# Editing an antibody Fv against Arabidopsis MKP1

The target is protein-tyrosine-phosphatase MKP1 from Arabidopsis thaliana.

Target sequence: ECSKVADHIYVGGDAVAKDKSILKNNGITHILNCVGFICPEYFKSDFCYRSLWLQDSPSEDITSILYDVFDYFEDVREQSGRIFVHCCQGVSRSTSLVIAYLMWREGQSFDDAFQYVKSARGIADPNMGFACQLLQCQKRVHA

Starting Fv, with heavy and light chains each numbered sequentially: VH: EVQLVESGGGLVQPGRSLRLSCTASGFTFSRAWMDWVRQAPGKGLEWVAEIRSSRNSYATYYAESVKGRFTISRDDSKSIVYLQMNSLRTEDTALYYCARLFYGDWYMDVWGKGTTVTVSS VL: DIQMTQSPSSVSASVGDRVTITCRASQSVSSYLNWYQQKPGKAPKLLIYYASNLQSGVPSRFSGSGSGTDFTLTISSLQPEDFASYFCQQGYSTPLTFGGGTKVEME

Computed backbone of the complex, before any changes:
Amino acid sequence: ECSKVADHIYVGGDAVAKDKSILKNNGITHILNCVGFICPEYFKSDFCYRSLWLQDSPSEDITSILYDVFDYFEDVREQSGRIFVHCCQGVSRSTSLVIAYLMWREGQSFDDAFQYVKSARGIADPNMGFACQLLQCQKRVHA
Amino acid sequence: EVQLVESGGGLVQPGRSLRLSCTASGFTFSRAWMDWVRQAPGKGLEWVAEIRSSRNSYATYYAESVKGRFTISRDDSKSIVYLQMNSLRTEDTALYYCARLFYGDWYMDVWGKGTTVTVSS
Amino acid sequence: DIQMTQSPSSVSASVGDRVTITCRASQSVSSYLNWYQQKPGKAPKLLIYYASNLQSGVPSRFSGSGSGTDFTLTISSLQPEDFASYFCQQGYSTPLTFGGGTKVEME
């Protein structure tokens, strides 16, 4: 339900996002809400929020925001925080951003980063558009 | 040496205003979350207000007892956090501490010596 | 708001004694419980964070335990510099709240 997918990164859906005890028990300090147009910032004073407005559509452009997202993940890691990244179900949008981060941060290929995330969260399944976008930007992200 | 030094306390009449300052040194102030905590004479500690970093859009939060009357702000170029206290009441009489909050586990690892505010006719 | 209740309100002890202070939350705070020491005329000083982690520079005779609603601060062998007041503080939910304090004084 709430999956640890990297040292400081956790992924889940809206059900976890609105459950303060699950978030606190996992030591969450920061929340990246991928679906700000649907899900509010449920606990504004108890966590540090950043909201994005991503649709789960193959035509949604995620590459334009990647470096802003990477900066945020690094900001949290530098502060020894734990970030919870969510969308509605924790399947496509949130997992795609984490995959991209692992590609950038660890130098992993898309396939390796996807398998790493999927081993921690078995329902991880970026939509085909996101997968294609991450494959196409792999050279740029690794540079 | 990490240090916080408060100033601006004093004796004021009810209904008046006072501005406290807290000067920080020895750490990266612009990344820190900063809180005010007060301690009334012979009483326990009461959290008052918090201001977060520029990366958090300088978000502010207040205890219900001071909301609408107190305003926390910061000047990162000078490494100063402020507490503007308007419409002061006798129950605001306390020693006011400035503290650095660690957001991870919500503890205050650095405290100043405090500055005394006395609200009395 | 989460209320924090400390006991005892004071304890008389001698150097070398084992001192135990308890803190109870009105609802679960998970492990978001911190302990502070405050000497007369001085600011609070962090001792323990997240229920059991010792802050850098704090002597190992201090320890913390507990989770949920019940927490304990233990001083295994009291030293002269440990006569002070001790406060717990929950970090689970805003507003952050403190216990009423426990004064440890020389017998």

All structures here are predicted, and every binding outcome is computed from their interfaces rather than measured.

## Step 1. Heavy R55K / light L96R

Heavy Arg55 in CDR-H2 becomes lysine, and light Leu96 in CDR-L3 becomes arginine. Neither has assignable contacts, because the starting Fv cannot be placed reliably on the target. There is reason to expect that the pair leaves binding as poor as before. Placement remains uncertain, and the starting sequence stays the working design.

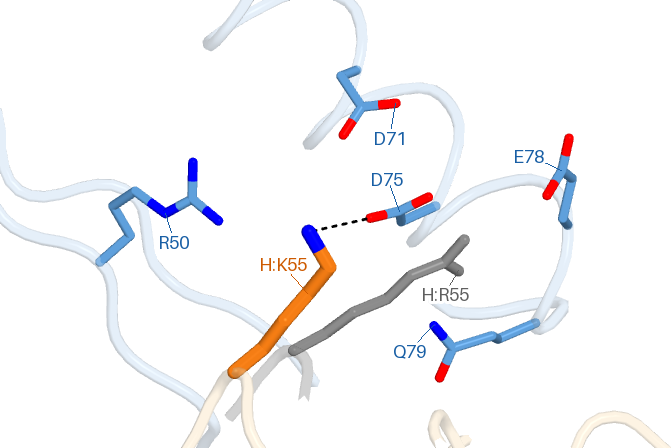
Heavy R55K with target Arg50, Asp71, Asp75, Glu78 and Gln79, showing the old side chain in gray, the new in orange and target residues in blue. Here and below, any dashes link polar atoms that lie close in one sampled model; some don't hold up in repeat predictions, and the text doesn't count them.

## Step 2. Heavy R55K/G104S

The same lysine now accompanies a serine replacing heavy Gly104 in CDR-H3, again with no defined contacts beforehand. Under these edits, predicted affinity goes up, and both are kept. The binding mode is still unresolved, so contacts cannot explain the gain. Serine may restrain the loop, but neither edit is tested alone.

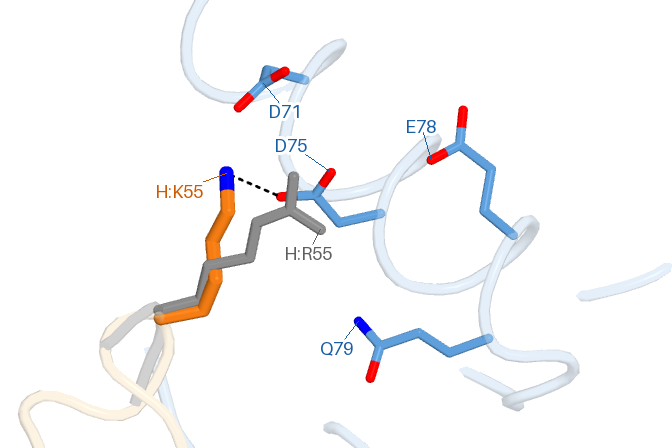
Heavy R55K with target Asp71, Asp75, Glu78 and Gln79.

## Step 3. Heavy S104N/W106K / light Y32D

Heavy Ser104 becomes asparagine, while two aromatic residues, heavy Trp106 and light Tyr32 in CDR-L1, become charged. None has an established partner. This binder is predicted to be a weaker hit than the working design and is set aside. Its placement is also unreliable, so lost aromatic surface is only a possible cause.

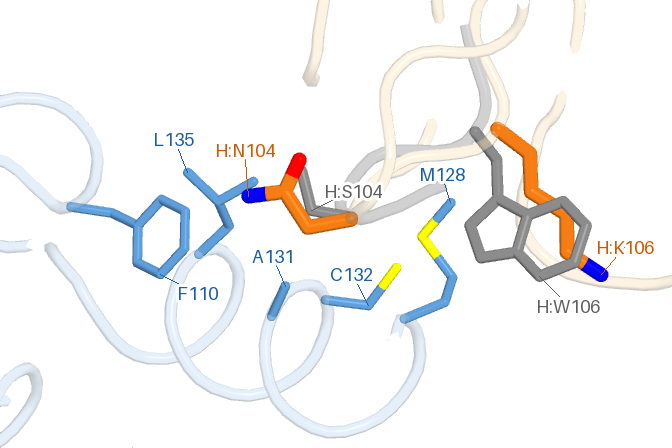
Heavy S104N/W106K, with the old binder superposed on the new pose, beside target Phe110, Met128, Ala131, Cys132 and Leu135.

## Step 4. Heavy N56E/A59Y

In CDR-H2, heavy Asn56 and Ala59, whose contacts are undetermined, become glutamate and tyrosine. Introducing the pair is predicted to raise binding greatly, and both edits enter the working design.

The Fv now adopts a well-defined position, with heavy Glu56 against target Cys48 and heavy Tyr59 against target Lys44. The longer side chains plausibly reach surface that their predecessors could not, and an aromatic ring suits the hydrocarbon stem of lysine. Their contributions cannot be separated.

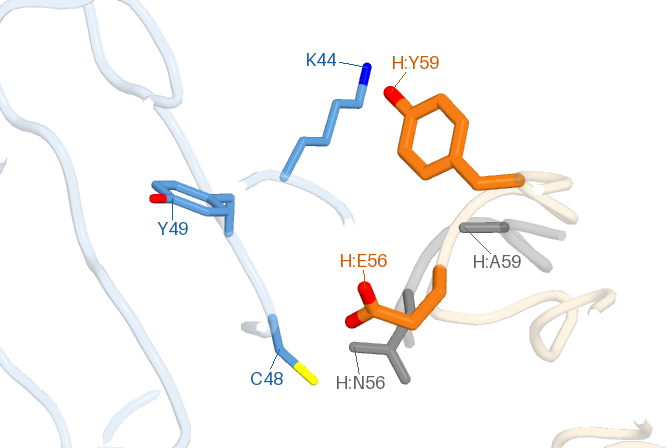
Heavy N56E/A59Y with target Lys44, Cys48 and Tyr49.

## Step 5. Heavy A32S/S104H

Heavy Ala32 in CDR-H1, which has no consistent partner, becomes serine. Heavy Ser104, which only grazes target Thr29, becomes histidine. There is reason to expect that these edits make binding stronger, and both are carried forward.

Heavy His104 rests against target Thr29, Gln79 and Ser80 and hydrogen-bonds to the Gln79 backbone, while heavy Ser32 remains unengaged. Packing is lost between heavy Tyr61 and target Lys44, and between heavy Tyr103 and target Gln79. A polar ring that both fills space and bonds may outweigh these losses, although an indirect effect of heavy Ser32 is not excluded.

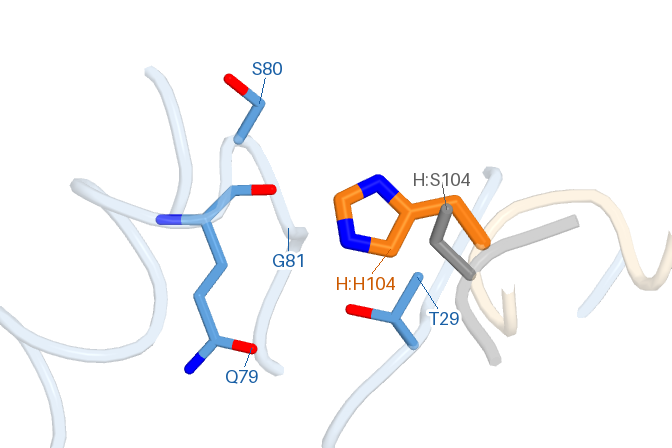
Heavy S104H with target Thr29, Gln79, Ser80 and Gly81.

## Step 6. Heavy R52F

Phenylalanine replaces heavy Arg52 in CDR-H2, which hydrogen-bonds to the backbone of target Lys44, Ser45 and Phe47. Under this edit, computed affinity goes down sharply, so arginine stays.

The Fv no longer settles into a dependable position. Arginine can donate hydrogen bonds to several backbone carbonyls at once, whereas a phenyl ring donates none. This single edit suggests that those bonds anchor the interface.

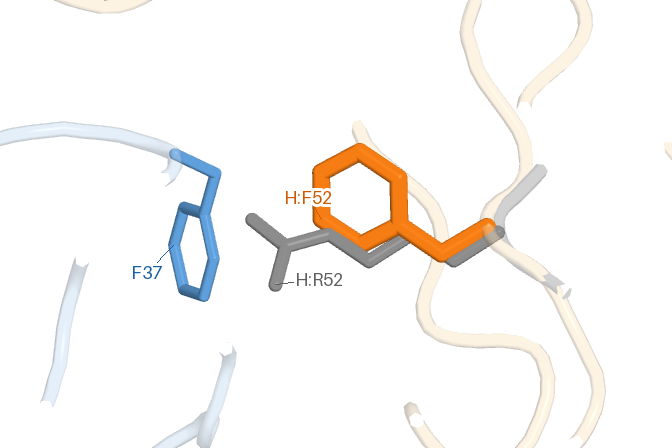
Heavy R52F, with the old binder superposed on the new pose, beside target Phe37.

## Step 7. Heavy S54K

Heavy Ser54, a CDR-H2 residue without lasting target contact, becomes lysine. The resulting binder is modelled as a hit comparable to the working design and is not adopted. The lysine finds no partner either, which probably explains the tolerance. Elsewhere, the hydrogen bond from light Thr94 to target Ser45 shifts from backbone to side chain.

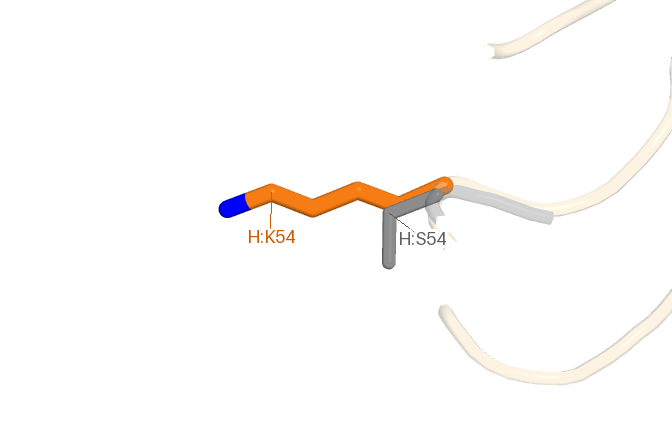
Heavy S54K, with no target residue near enough to draw.

## Step 8. Heavy R31G/D105E

Heavy Arg31 in CDR-H1 becomes glycine and heavy Asp105 in CDR-H3 becomes glutamate; neither original residue consistently meets the target. Introducing the pair is expected to leave binding about the same, and the working design is unchanged.

Both positions remain unengaged. Heavy Lys55 gains packing with target Asp75, as does heavy His104 with target Gly81, and light Thr94 shifts its bond as in step 7. These adjustments apparently bring no net benefit.

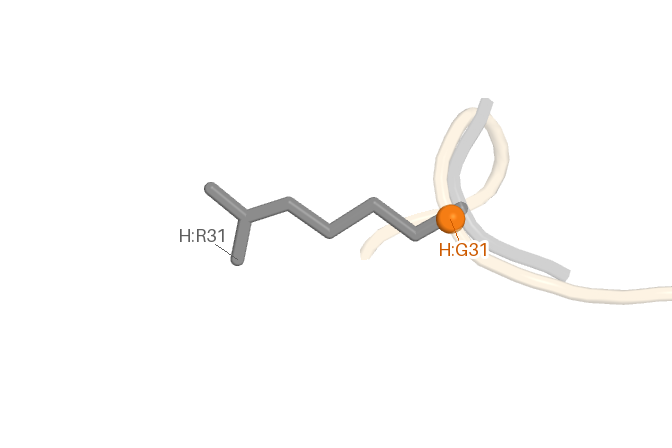
Heavy R31G, with no target residue within drawing range.

## Step 9. Heavy S54K/S57Y/Y61W

Heavy Ser54 and Ser57, both lacking stable contacts, become lysine and tyrosine. Heavy Tyr61, a framework residue lying against target Ser45, becomes tryptophan. There is reason to expect that the combination strengthens binding, and all three edits are kept.

Heavy Trp61 covers target Lys44 as well as Ser45, and heavy Tyr59 gains a hydrogen bond to that lysine. Heavy Tyr57 brushes target Tyr49 and Arg50. Since heavy Lys54 has no partner and is neutral alone in step 7, the added aromatic surface is the likelier cause, though neither ring can be singled out.

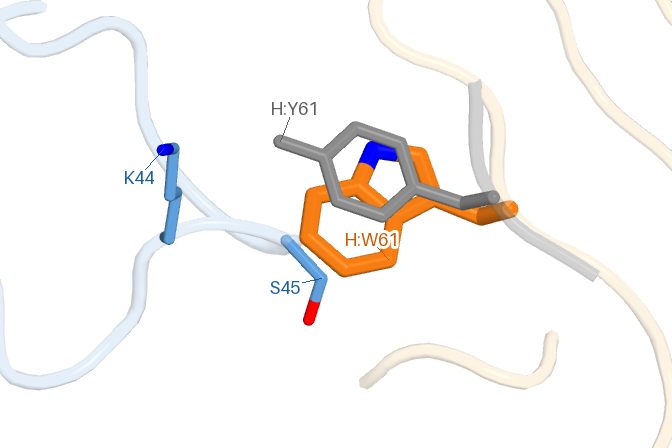
Heavy Y61W with target Lys44 and Ser45.

## Step 10. Heavy R52L/H104Q

Leucine replaces heavy Arg52, which bonds to the backbone of target Lys44, Ser45 and Phe47. Glutamine replaces heavy His104, which touches target Thr29 and Ser80 and bonds to the Gln79 backbone. Under these edits, predicted affinity falls steeply, and both are discarded.

The binding mode becomes uncertain again. Leucine, like phenylalanine in step 6, cannot supply arginine's hydrogen bonds. That could account for the whole loss, leaving the effect of glutamine unknown.

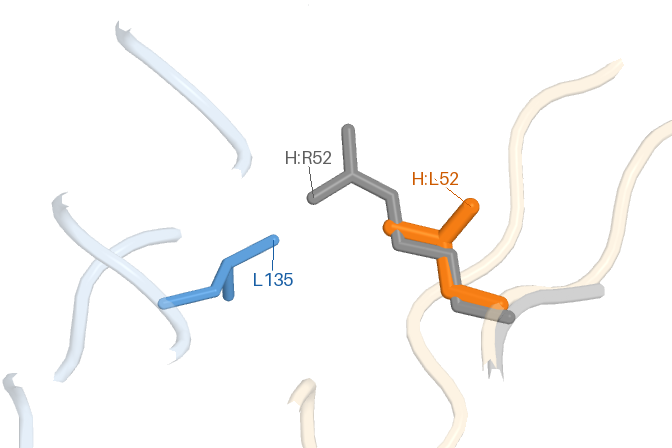
Heavy R52L, with the old binder superposed on the new pose, beside target Leu135.

## Step 11. Light S28D

Light Ser28 in CDR-L1, which has no regular target partner, becomes aspartate. This binder is a comparable hit to the working design in the prediction, and the edit is not taken up. Light Tyr92 gains a hydrogen bond to the backbone of target Ser21, but the aspartate itself stays unengaged, so its charge probably matters little.

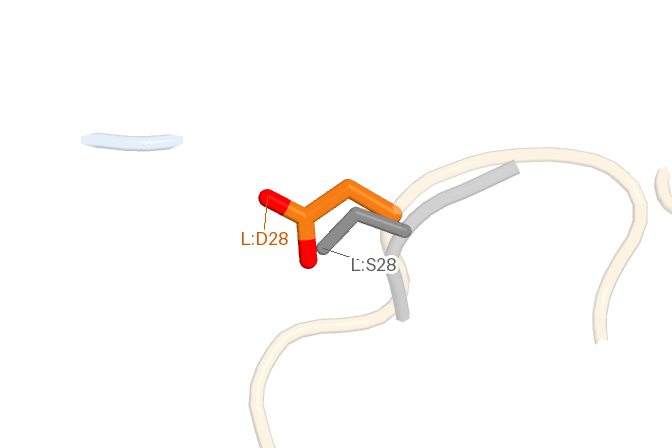
Light S28D, with no target residue close enough to show.

## Step 12. Heavy D105E

Heavy Asp105, still without a steady contact, is lengthened to glutamate, this time alone. Introducing the edit is predicted to leave binding intact, and the working design retains aspartate. Glutamate also finds no partner, suggesting, as in step 8, that either acid serves here.

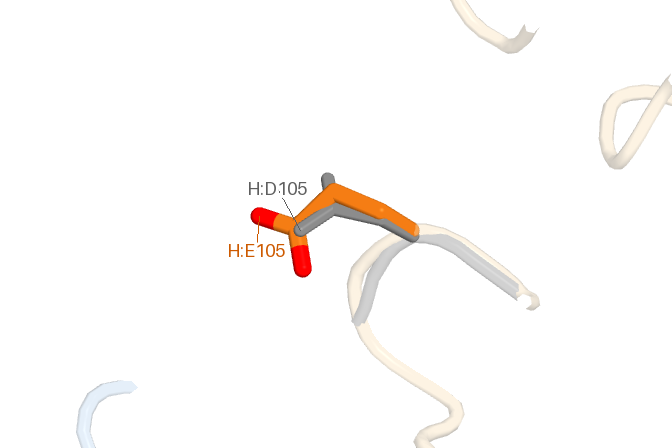
Heavy D105E, with no target residue near enough to draw.

## Step 13. Heavy S53N/M108F / light S28D

Heavy Ser53 in CDR-H2 becomes asparagine, heavy Met108 in CDR-H3 becomes phenylalanine, and light Ser28 again becomes aspartate. None of the original residues holds a target contact. There is reason to expect that the set makes binding slightly stronger, and it joins the working design.

The new residues are equally unengaged, so contacts do not explain the gain. Light S28D is neutral alone, which points tentatively to an effect of the heavy edits on loop shape.

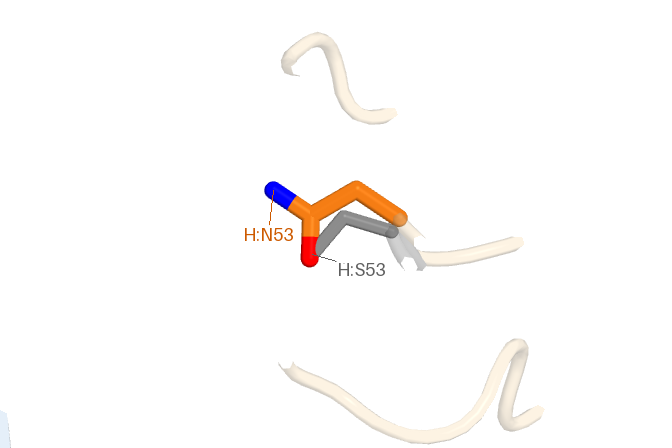
Heavy S53N, with no target residue within drawing range.

## Step 14. Heavy Y57D/W106K / light T94K

Heavy Tyr57, now hydrogen-bonded to target Arg50, becomes aspartate. Lysines replace heavy Trp106, which lies against target Asp46, and light Thr94 in CDR-L3. That threonine touches target Ser45, bonds to its backbone, and holds target Asp46 through both its own backbone and its hydroxyl. Under these edits, modelled affinity goes down greatly, and none is kept.

Heavy Asp57 does not engage target Arg50 despite the opposite charge, perhaps because it is too short. Heavy Lys106 bonds to the target Asp46 backbone but loses the packing and sits near the like charge of target Lys24. Light Lys94 preserves the threonine's contacts except the side-chain bond to target Asp46. Any of these changes may contribute.

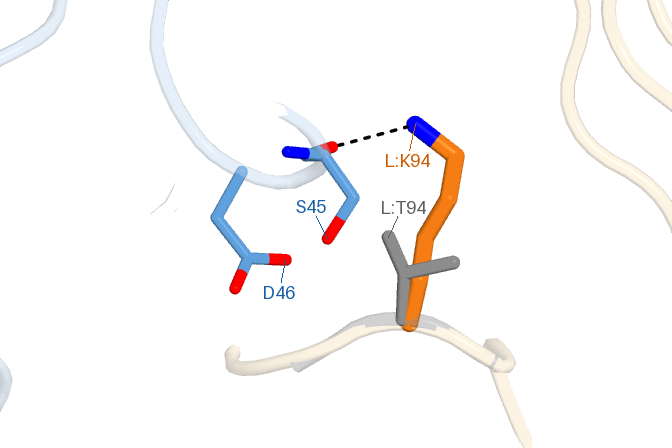
Light T94K with target Ser45 and Asp46.

## Step 15. Heavy Y57E/H104E

Glutamates replace heavy Tyr57, the partner of target Arg50, and heavy His104, which engages target Thr29, Ser80 and the Gln79 backbone. This binder is predicted to be a far weaker hit than the working design and is rejected.

Heavy Glu57 has no stable contact, so a longer acid does not recover the bond to target Arg50, and the tyrosine ring may be needed for positioning. Heavy Glu104 retains only target Thr29. A new hydrogen bond from heavy Tyr103 to target His30 apparently fails to compensate, and the loss cannot be apportioned between the edits.

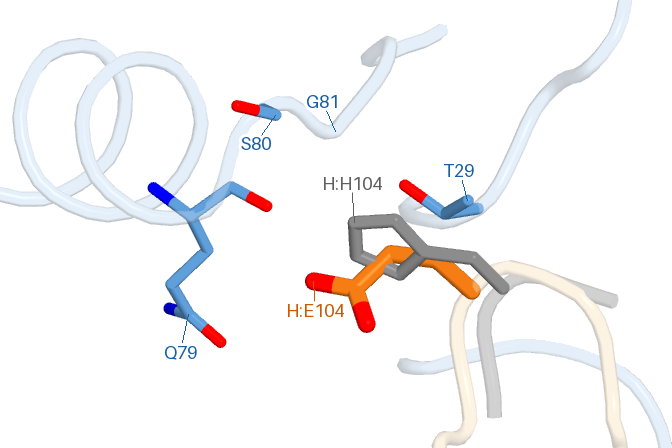
Heavy H104E with target Thr29, Gln79, Ser80 and Gly81.

## Final design and target preferences

The best design comes from step 13 and is predicted to bind far better than the start, with a well-defined interface. It carries heavy A32S/S53N/S54K/R55K/N56E/S57Y/A59Y/Y61W/G104H/M108F and light S28D.

Final sequence: VH: EVQLVESGGGLVQPGRSLRLSCTASGFTFSRSWMDWVRQAPGKGLEWVAEIRNKKEYYYTWYAESVKGRFTISRDDSKSIVYLQMNSLRTEDTALYYCARLFYHDWYFDVWGKGTTVTVSS VL: DIQMTQSPSSVSASVGDRVTITCRASQDVSSYLNWYQQKPGKAPKLLIYYASNLQSGVPSRFSGSGSGTDFTLTISSLQPEDFASYFCQQGYSTPLTFGGGTKVEME

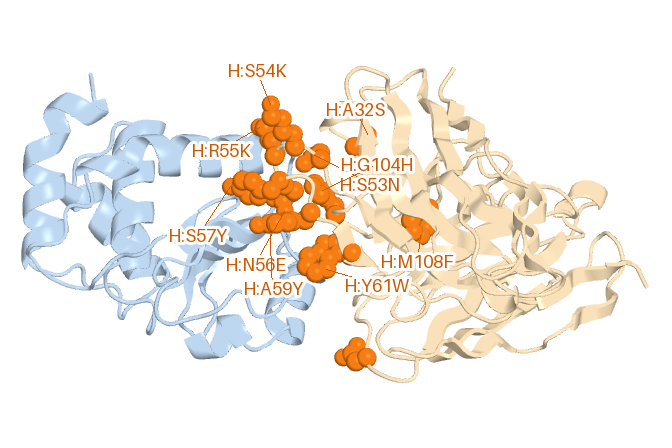
The final complex, with the target in pale blue, the binder in pale orange and side chains that differ from the start as orange spheres.

The predictions favor a binder that grips target Lys44 through Cys48 with hydrogen bonds surrounded by aromatic packing. The clearest requirement is arginine at heavy 52, bonding to the target backbone. Around it, heavy Tyr59 and Trp61 cover target Lys44, heavy Trp33 and Glu56 meet target Cys48, and heavy Trp106 and the small hydroxyl side chain of light Thr94 engage target Asp46.

Polar rings are favored alongside: heavy Tyr57 for target Arg50, and heavy Tyr103 and His104 around target Thr29 and Gln79. Heavy Lys55 adds a salt bridge to target Asp75, while light Ser30, Tyr32, Tyr92 and Ser93 line the target helix bearing Lys20, Lys24 and Asn25. Support for these positions comes from modelled contacts and combined edits.

Unengaged positions such as heavy 54, heavy 105 and light 28 tolerate the edits tried but gain little from them alone. The predictions disfavor hydrophobic replacements for heavy Arg52, and combinations that put charged side chains in place of the contacting rings or light Thr94, even where an opposite target charge lies nearby.